Q: The target is a SAM domain-containing protein from Mycenaceae, possibly just one domain of it: MSSQSAARSISIAGKTIPVPVLTVEKFCTEYALGEEIQKLLEDAKFQSAGALLEVAEGDLEKAGFKLGQIAELKRALREFLAPELAK

The starting binder is an antibody Fv: VH: QVQLVQSGAEVKKPGASVKVSCKASGYTFTSSFMNWVRQAPGQGLEWMGLIRADGSYTNYAQKLQGRVTMTTDTSTSTAYMELRSLRSDDTAVYYCARSQPVYAFQYWGQGTLVTVSS VL: DIQMTQSPSSLSASVGDRVTITCKASQNIGYYLGWYQQKPGKAPKRLIYSASFLSSGVPSRFSGSGSGTEFTLTISNLQPEDFATYYCQQLDKYPLTFGQGTKLEIK

Modelled complex:
Amino acid sequence: MSSQSAARSISIAGKTIPVPVLTVEKFCTEYALGEEIQKLLEDAKFQSAGALLEVAEGDLEKAGFKLGQIAELKRALREFLAPELAK
Amino acid sequence: QVQLVQSGAEVKKPGASVKVSCKASGYTFTSSFMNWVRQAPGQGLEWMGLIRADGSYTNYAQKLQGRVTMTTDTSTSTAYMELRSLRSDDTAVYYCARSQPVYAFQYWGQGTLVTVSS
Amino acid sequence: DIQMTQSPSSLSASVGDRVTITCKASQNIGYYLGWYQQKPGKAPKRLIYSASFLSSGVPSRFSGSGSGTEFTLTISNLQPEDFATYYCQQLDKYPLTFGQGTKLEIK
Repeated sequence: MSSQSAARSISIAGKTIPVPVLTVEKFCTEYALGEEIQKLLEDAKFQSAGALLEVAEGDLEKAGFKLGQIAELKRALREFLAPELAK
Repeated sequence: QVQLVQSGAEVKKPGASVKVSCKASGYTFTSSFMNWVRQAPGQGLEWMGLIRADGSYTNYAQKLQGRVTMTTDTSTSTAYMELRSLRSDDTAVYYCARSQPVYAFQYWGQGTLVTVSS
Repeated sequence: DIQMTQSPSSLSASVGDRVTITCKASQNIGYYLGWYQQKPGKAPKRLIYSASFLSSGVPSRFSGSGSGTEFTLTISNLQPEDFATYYCQQLDKYPLTFGQGTKLEIK
């Protein structure tokens, strides 16, 4: 895998969308998710915000995320993806 | 569409303060930041600092720490930058610019010329 | 602070040319780099974000590449409207520093 790409392609509803690489640390601090969610993401070994789109909600529950935290993650992901989806 | 409209040009004497406003219109993302950038005549762009749109976080360039205050008024969608103890080398065009992480500065105001002269 | 050094500081080129502007960071900034175009008397306009993502409404003759410490902005098939000053900016760590600018003059 080449690391020179500024994008990670993900599939949403059958559509492949390139998204910028955004580290878990920046995702959490800049999208106001807080330190508790950041720790949970790091403990679960997520490297980037885009990786969250590859897991099911049930897997997040098994990893220790609570209902409200999952709701905040969904909000932050929508905000992160919105500029690319608007293209 | 998102539009940033800044307050008008100002002429100040050394030692005074200036407060520039930046009114946002259109839909904006709640997790965005308002940045302030200045540009002295004939010079490049200098980042001054930022404030989160909800006012909960600020970060100022060290060069300006102690002289700058950034605030927001969410009820009017307006950001403010106040620079105190003005000096002649603070003469510049001051821009507000809205950003989200990784998306750089997406939207820019039209600029506000602040002239500091004796 | 992360210093951003652009090269060249200025250049002249003809319509139709391909030009490359380089931006070097004093430390690794990953992909957290933007490119801006500024015309006299106007606010900067974002061209590229995240090193290589083209902003909506920007012609495809503009492209960005690089990661880490070295980045390039390439303008192919140069047009008269591309006469401007170009800035890079790192967005990895505060302060969010700009390069010193590259003035592109078109003959």

Where do they meet?

A: The Fv covers helical target residues K26, T29–Y31 and E79–E84, the stretch from P18 to T23, and loop residues near both ends. All structures here are predicted, and changes in binding are judged by computation, not by experiment. Binder residues carry VH or VL, and the rest belong to the target. Numbering runs sequentially along each chain.

Q: With the start as the working design, what do VH F29→D in CDR-H1 and VL Y32→D in CDR-L1 do?

A: This candidate is a poorer predicted binder. VH D29 gives up packing on A82 and puts a negative charge near E79. VL D32 forms a salt bridge with K26, but loses the tyrosine's packing there and its hydrogen bond to the T23 backbone. Either repulsion or lost contact could be responsible.

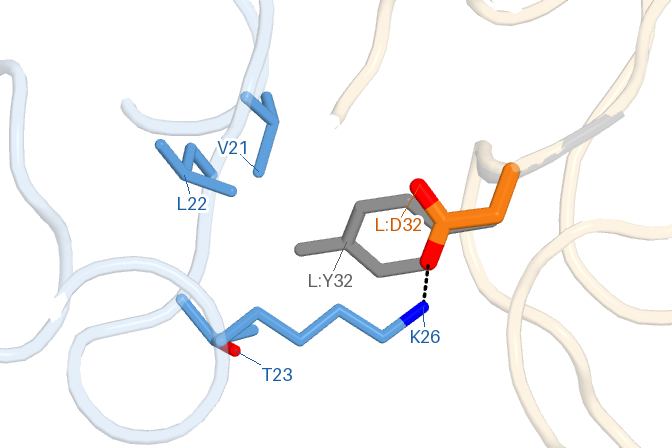
VL Y32→D near target T23 and K26, with the old side chain gray, the new one orange and target residues blue. Only one of the repeated predictions is pictured each time, with dashes for its possible hydrogen bonds; the text counts only contacts that most of the models share.

Q: What about VH F33→Y in CDR-H1 with VL L54→F in CDR-L2?

A: The pair underperforms in silico. VH Y33 still packs against E30 and adds a hydrogen bond to it, while VL F54 keeps the backbone bond to K87. However, VL Y31 loses contact with A6 and VL F53 with A7, which may outweigh the gain.

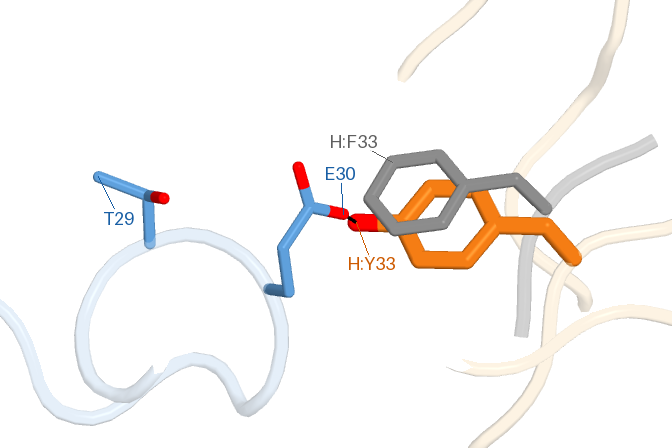
VH F33→Y beside target T29 and E30.

Q: And VH R52→Y in CDR-H2 with VL Y31→S in CDR-L1?

A: That is expected to be a much weaker binder. VH R52 normally hydrogen-bonds to the T29 backbone, while VL Y31 bonds to the Q4 backbone and rests on A6. The candidate cannot be placed reliably, so its new contacts are unknown.

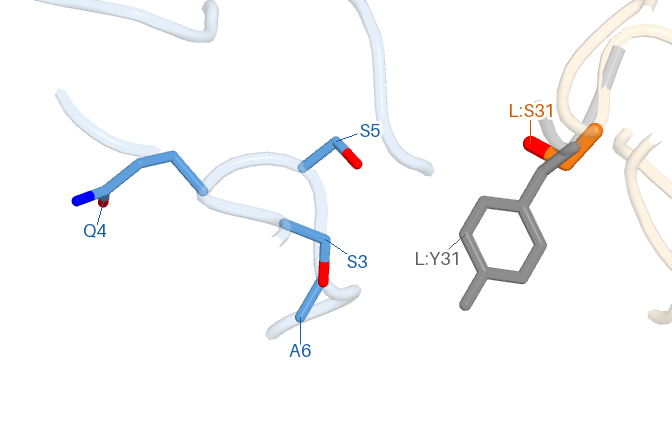
VL Y31→S near target Q4, S5 and A6.

Q: How about VH Y103→D in CDR-H3 with VL F53→Y in CDR-L2?

A: The calculation strongly disfavors it and gives no dependable arrangement. VH Y103 lies against P20, F80, P83 and E84 and bonds to the F80 backbone; VL F53 covers A7 and P18–P20. A short acid probably suits that largely nonpolar patch beside E84 badly, though either mutation could contribute.

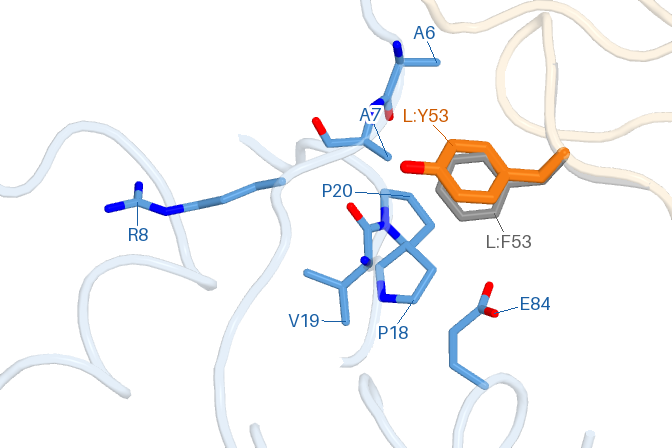
VL F53→Y overlaid on the working design's pose, near target A7, P18, V19 and P20.

Q: What if VH Y103→L accompanies VL S50→F in CDR-L2?

A: It is a far poorer predicted binder, with uncertain geometry. Leucine is hydrophobic but lacks the tyrosine's ring and hydroxyl. VL S50 only grazes P20 and V21, and whether phenylalanine fits there remains open.

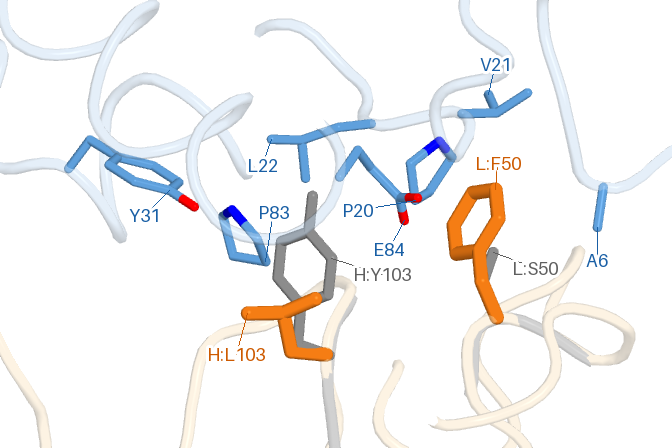
VH Y103→L and VL S50→F overlaid on the working design's pose, near target P20, V21, P83 and E84.

Q: What about VH R52→Y with VL D92→P in CDR-L3?

A: This underperforms heavily in silico, leaving no trustworthy complex. Besides the arginine's bond to T29, it puts at risk VL D92's salt bridge and backbone hydrogen bond with K26. Both candidates carrying VH Y52 fare badly, which suggests arginine matters without isolating its role.

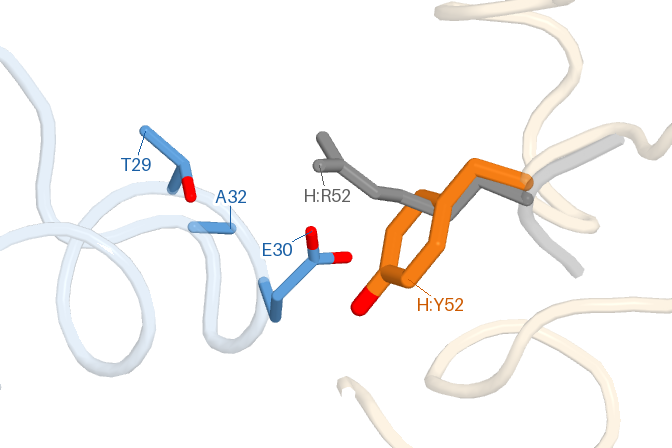
VH R52→Y overlaid on the working design's pose, near target T29, E30 and A32.

Q: What does VH S31→T in CDR-H1 do alone?

A: Predicted binding is essentially unchanged. Serine touches target Y31 and hydrogen-bonds to E79, whereas threonine, with its extra methyl, packs against E79. The trade appears even, and the working design keeps serine.

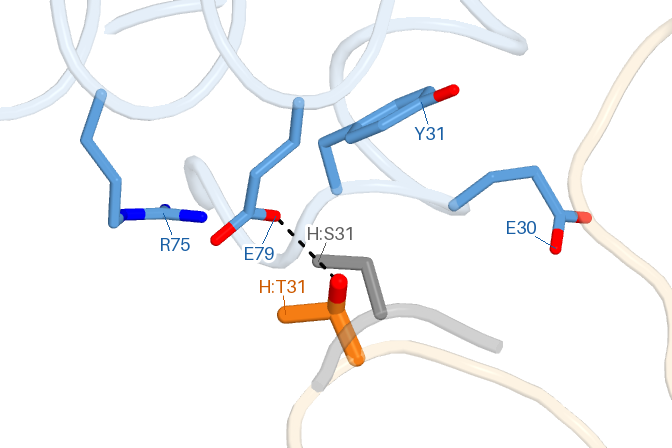
VH S31→T beside target Y31, R75 and E79.

Q: And VH Y103→M alone?

A: It is expected to be a far weaker binder, and its placement is unresolved. Here the loss belongs to one position. Since methionine is also hydrophobic, the patch around P20 and F80 probably needs tyrosine's flat ring, its hydrogen bonding, or both. That also fits the aspartate and leucine candidates.

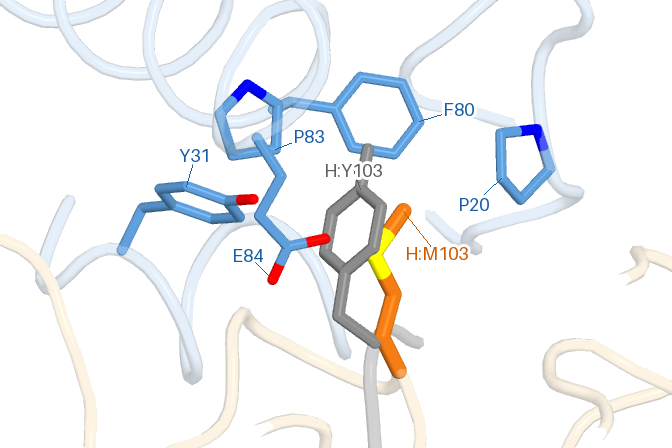
VH Y103→M among target P20, F80, P83 and E84.

Q: What happens with VL Y49→W in the framework?

A: The calculation disfavors it. Tyrosine packs against and hydrogen-bonds to both E84 and K87. Tryptophan rests on P18, P20 and E84 without those bonds, so the hydroxyl probably matters. VH Q100 gains P83, but VH Y103 loses its packing on E84, VL Y31 on A6 and VL F53 on V19.

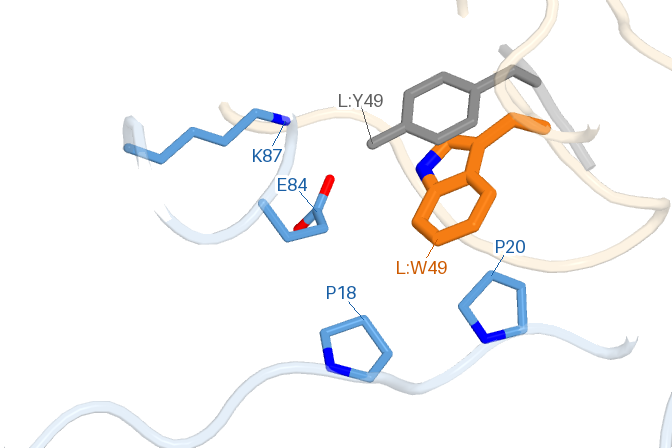
VL Y49→W near target P18, P20, E84 and K87.

Q: How does VL Y31→L fare with VL S52→W in CDR-L2?

A: This is a poorer predicted binder. VL L31 meets V21 instead of bonding to Q4 and touching A6. VL W52 lies against S3 and Q4, where serine only brushed A6. Packing on this possibly mobile terminal loop may not repay the lost contacts.

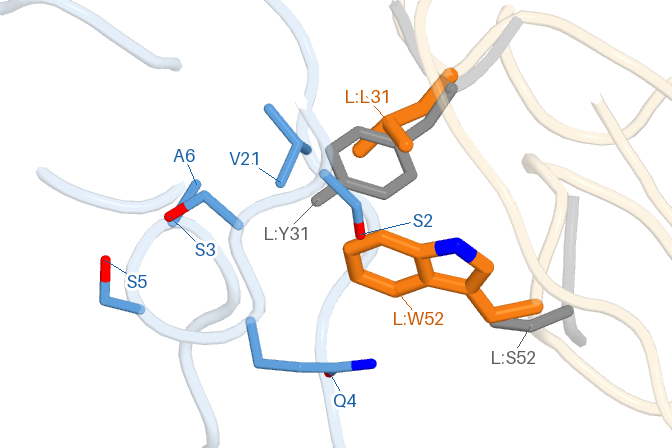
VL Y31→L and VL S52→W near target S3, Q4, A6 and V21.

Q: What about VH Q100→N and VH P101→G in CDR-H3?

A: They underperform by a wide margin in silico, with no reliable pose. The glutamine bonds to the E79 backbone, and the proline sits against target E30 and Y31. Asparagine may fall short, and glycine may loosen the loop.

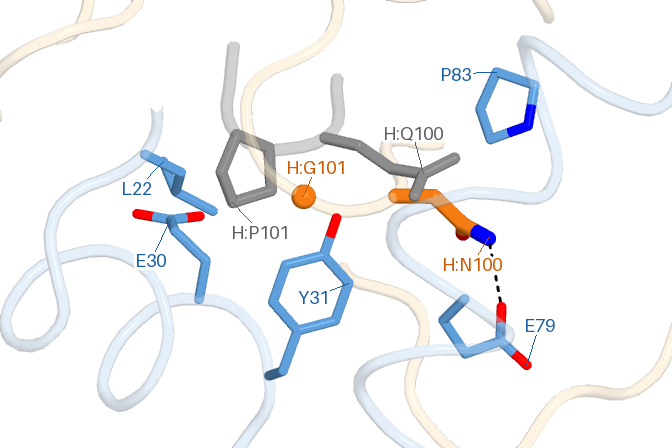
VH Q100→N and VH P101→G near target E30, Y31 and E79.

Q: And VH A104→S in the same loop?

A: It is expected to be a weaker binder. Neither side chain touches the target consistently. Elsewhere, packing on K87 passes from VL Y49 to VL S56, and VL Y31 loses A6. The contacts offer no direct explanation.

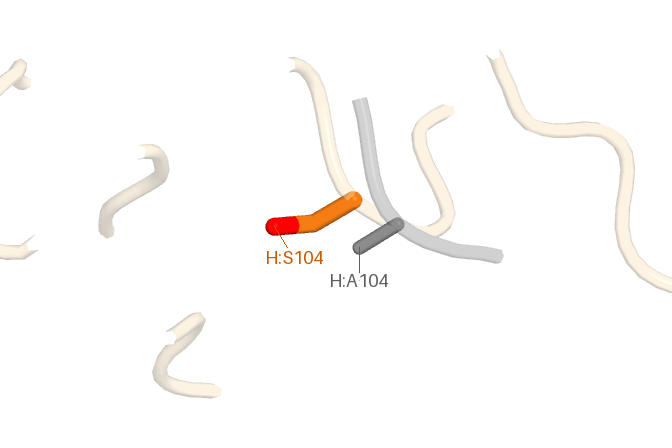
VH A104→S, with no target residue close enough to draw.

Q: What do VL Y32→I and VL D92→N do together?

A: They are strongly disfavored by the calculation, and their contacts cannot be assigned. Both original residues hold K26. Isoleucine removes the ring and hydroxyl facing T23 and K26, while asparagine removes a complementary charge. Their effects cannot be separated.

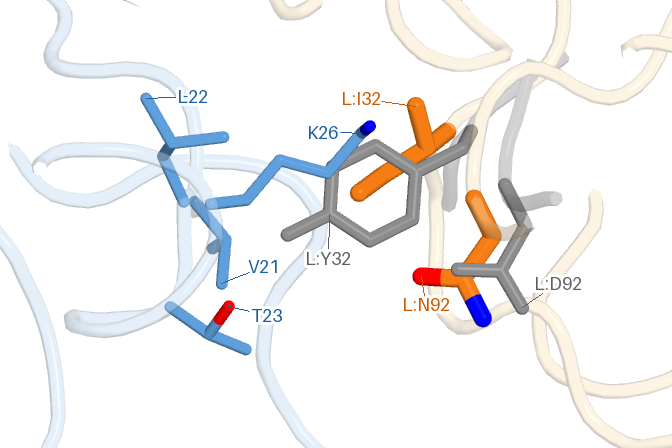
VL Y32→I and VL D92→N beside target T23 and K26.

Q: How about VH F33→N with VL S52→A?

A: The candidate is a poorer predicted binder. VH N33 hardly reaches E30, against which phenylalanine packs, and VL A52 swaps a faint contact with A6 for one with Q4. Losing the ring seems the likelier cause.

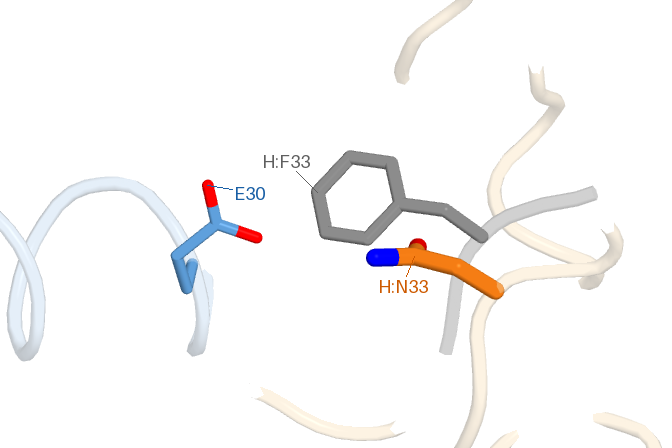
VH F33→N beside target E30.

Q: What does VH V102→P in CDR-H3 do?

A: It outperforms the starting sequence in silico and becomes the working design. Valine packs only against P20, whereas proline also reaches L22 and F80. Its ring plausibly fits this hydrophobic patch while stiffening the loop. VH Q100 gains packing on target Y31 and P83, VH P101 trades packing on target Y31 for a backbone hydrogen bond, and VL Y49 stops packing against E84.

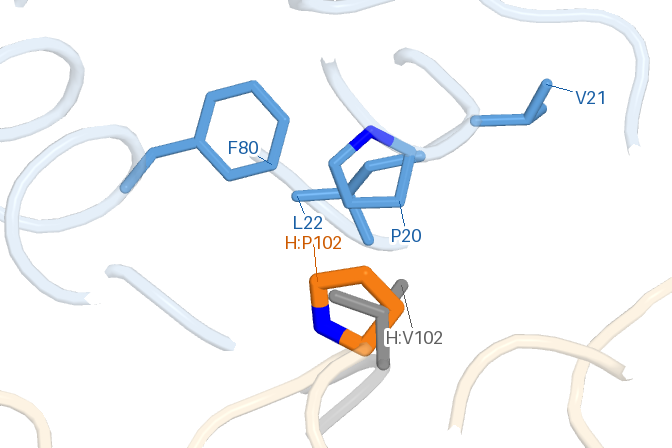
VH V102→P among target P20, L22 and F80.

Q: From there, what about VH P102→I with VL Y32→S?

A: That is expected to be a much weaker binder, so the working design stands. No dependable pose emerges. Isoleucine may disturb the proline's fit against P20, L22 and F80, and serine is probably too short to replace tyrosine at T23 and K26.

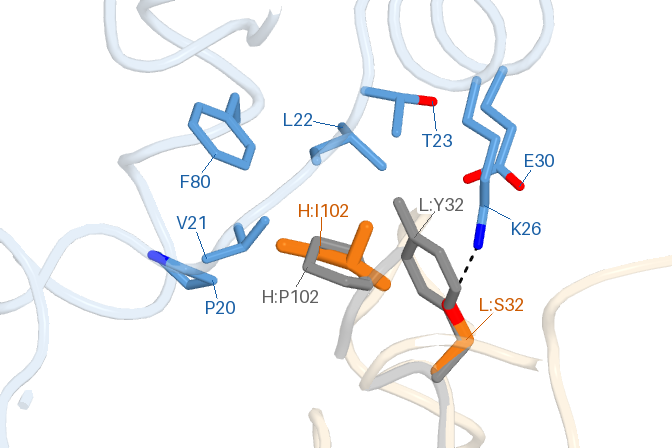
VH P102→I and VL Y32→S near target P20, L22, T23, K26 and F80.

Q: And VL S55→A in CDR-L2 with VL L96→Y in CDR-L3?

A: The calculation favors the pair, and both join the working design. VL position 55 has no stable target contact before or after. VL Y96 just reaches K26 and E30, where leucine had no lasting contact. Backbone hydrogen bonds appear from VH S31 to E79 and from VL L91 to K26, and VL Y31 meets V21, while VL D92 loses its salt bridge. The benefit may be indirect, and neither mutation can take sole credit.

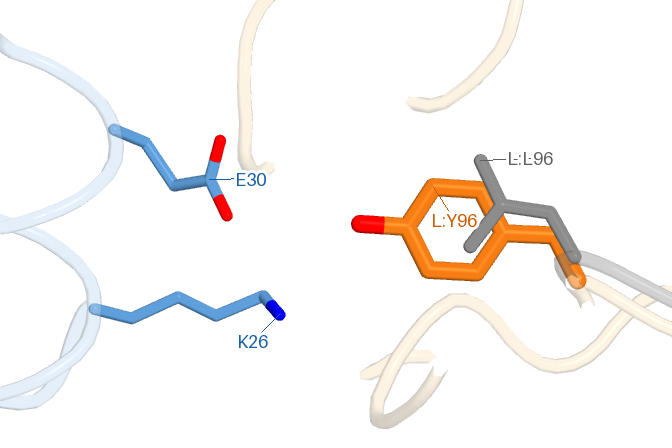
VL L96→Y beside target K26 and E30.

Q: What about VH P101→A with VL L91→D in CDR-L3?

A: This is a better predicted binder, and both mutations are kept. VH A101 packs against K26 rather than E30 and retains the backbone bond to target Y31. VL D91 keeps the backbone bond to K26, and its charge may suit that lysine, though no salt bridge appears. VL Y96 now hydrogen-bonds to K26 and E30, while VH S31 loses its backbone bond to E79. Together the mutations seem to improve the polar network around K26.

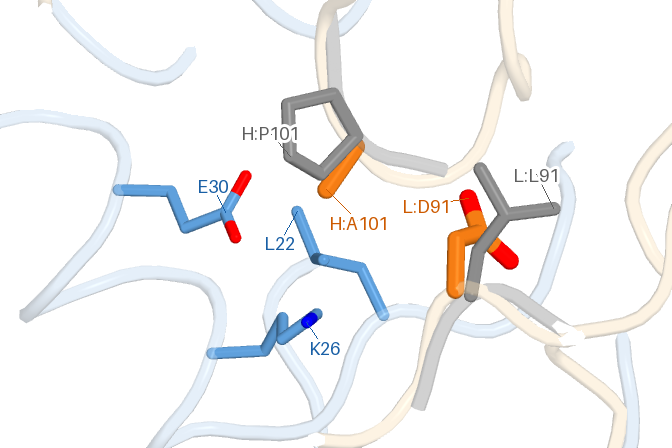
VH P101→A and VL L91→D near target L22, K26 and E30.

Q: Which design comes out best overall?

A: The one carrying VH P101→A, VH V102→P, VL S55→A, VL L91→D and VL L96→Y. It is expected to be a far stronger binder than the start, and its interface is confidently predicted.

Its sequence is: VH: QVQLVQSGAEVKKPGASVKVSCKASGYTFTSSFMNWVRQAPGQGLEWMGLIRADGSYTNYAQKLQGRVTMTTDTSTSTAYMELRSLRSDDTAVYYCARSQAPYAFQYWGQGTLVTVSS VL: DIQMTQSPSSLSASVGDRVTITCKASQNIGYYLGWYQQKPGKAPKRLIYSASFLASGVPSRFSGSGSGTEFTLTISNLQPEDFATYYCQQDDKYPYTFGQGTKLEIK

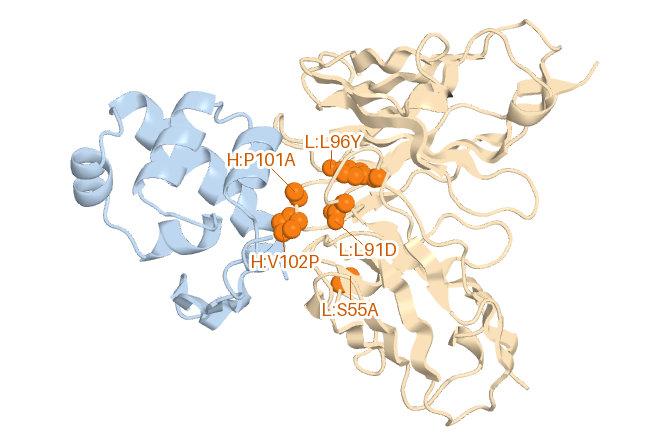
The final complex, with the target pale blue, the binder pale orange and side chains that differ from the start as orange spheres.

Q: What does this target want from a binder?

A: The predictions favor rings on the hydrophobic surface around P20 and F80: proline at VH 102 and tyrosine at VH 103, with VL F53 covering the adjoining strand. They also favor tyrosine at VL 49, bonding to E84 and K87. Single mutations support VH P102, VH Y103 and VL Y49 most directly.

Around K26 and E30, where the evidence comes from paired mutations, they favor tyrosines at VL 32 and 96, aspartates at VL 91 and 92 bonding through their backbones, a small alanine at VH 101 and phenylalanine at VH 33. The long polar side chains of VH R52 and VH Q100 reach the target backbone at T29 and E79.

They argue against replacing interface aromatics with small or aliphatic residues and, more tentatively, against an acid beside E79 or glycine at VH 101. An added hydrogen bond or salt bridge does not ensure better predicted binding when existing packing is lost.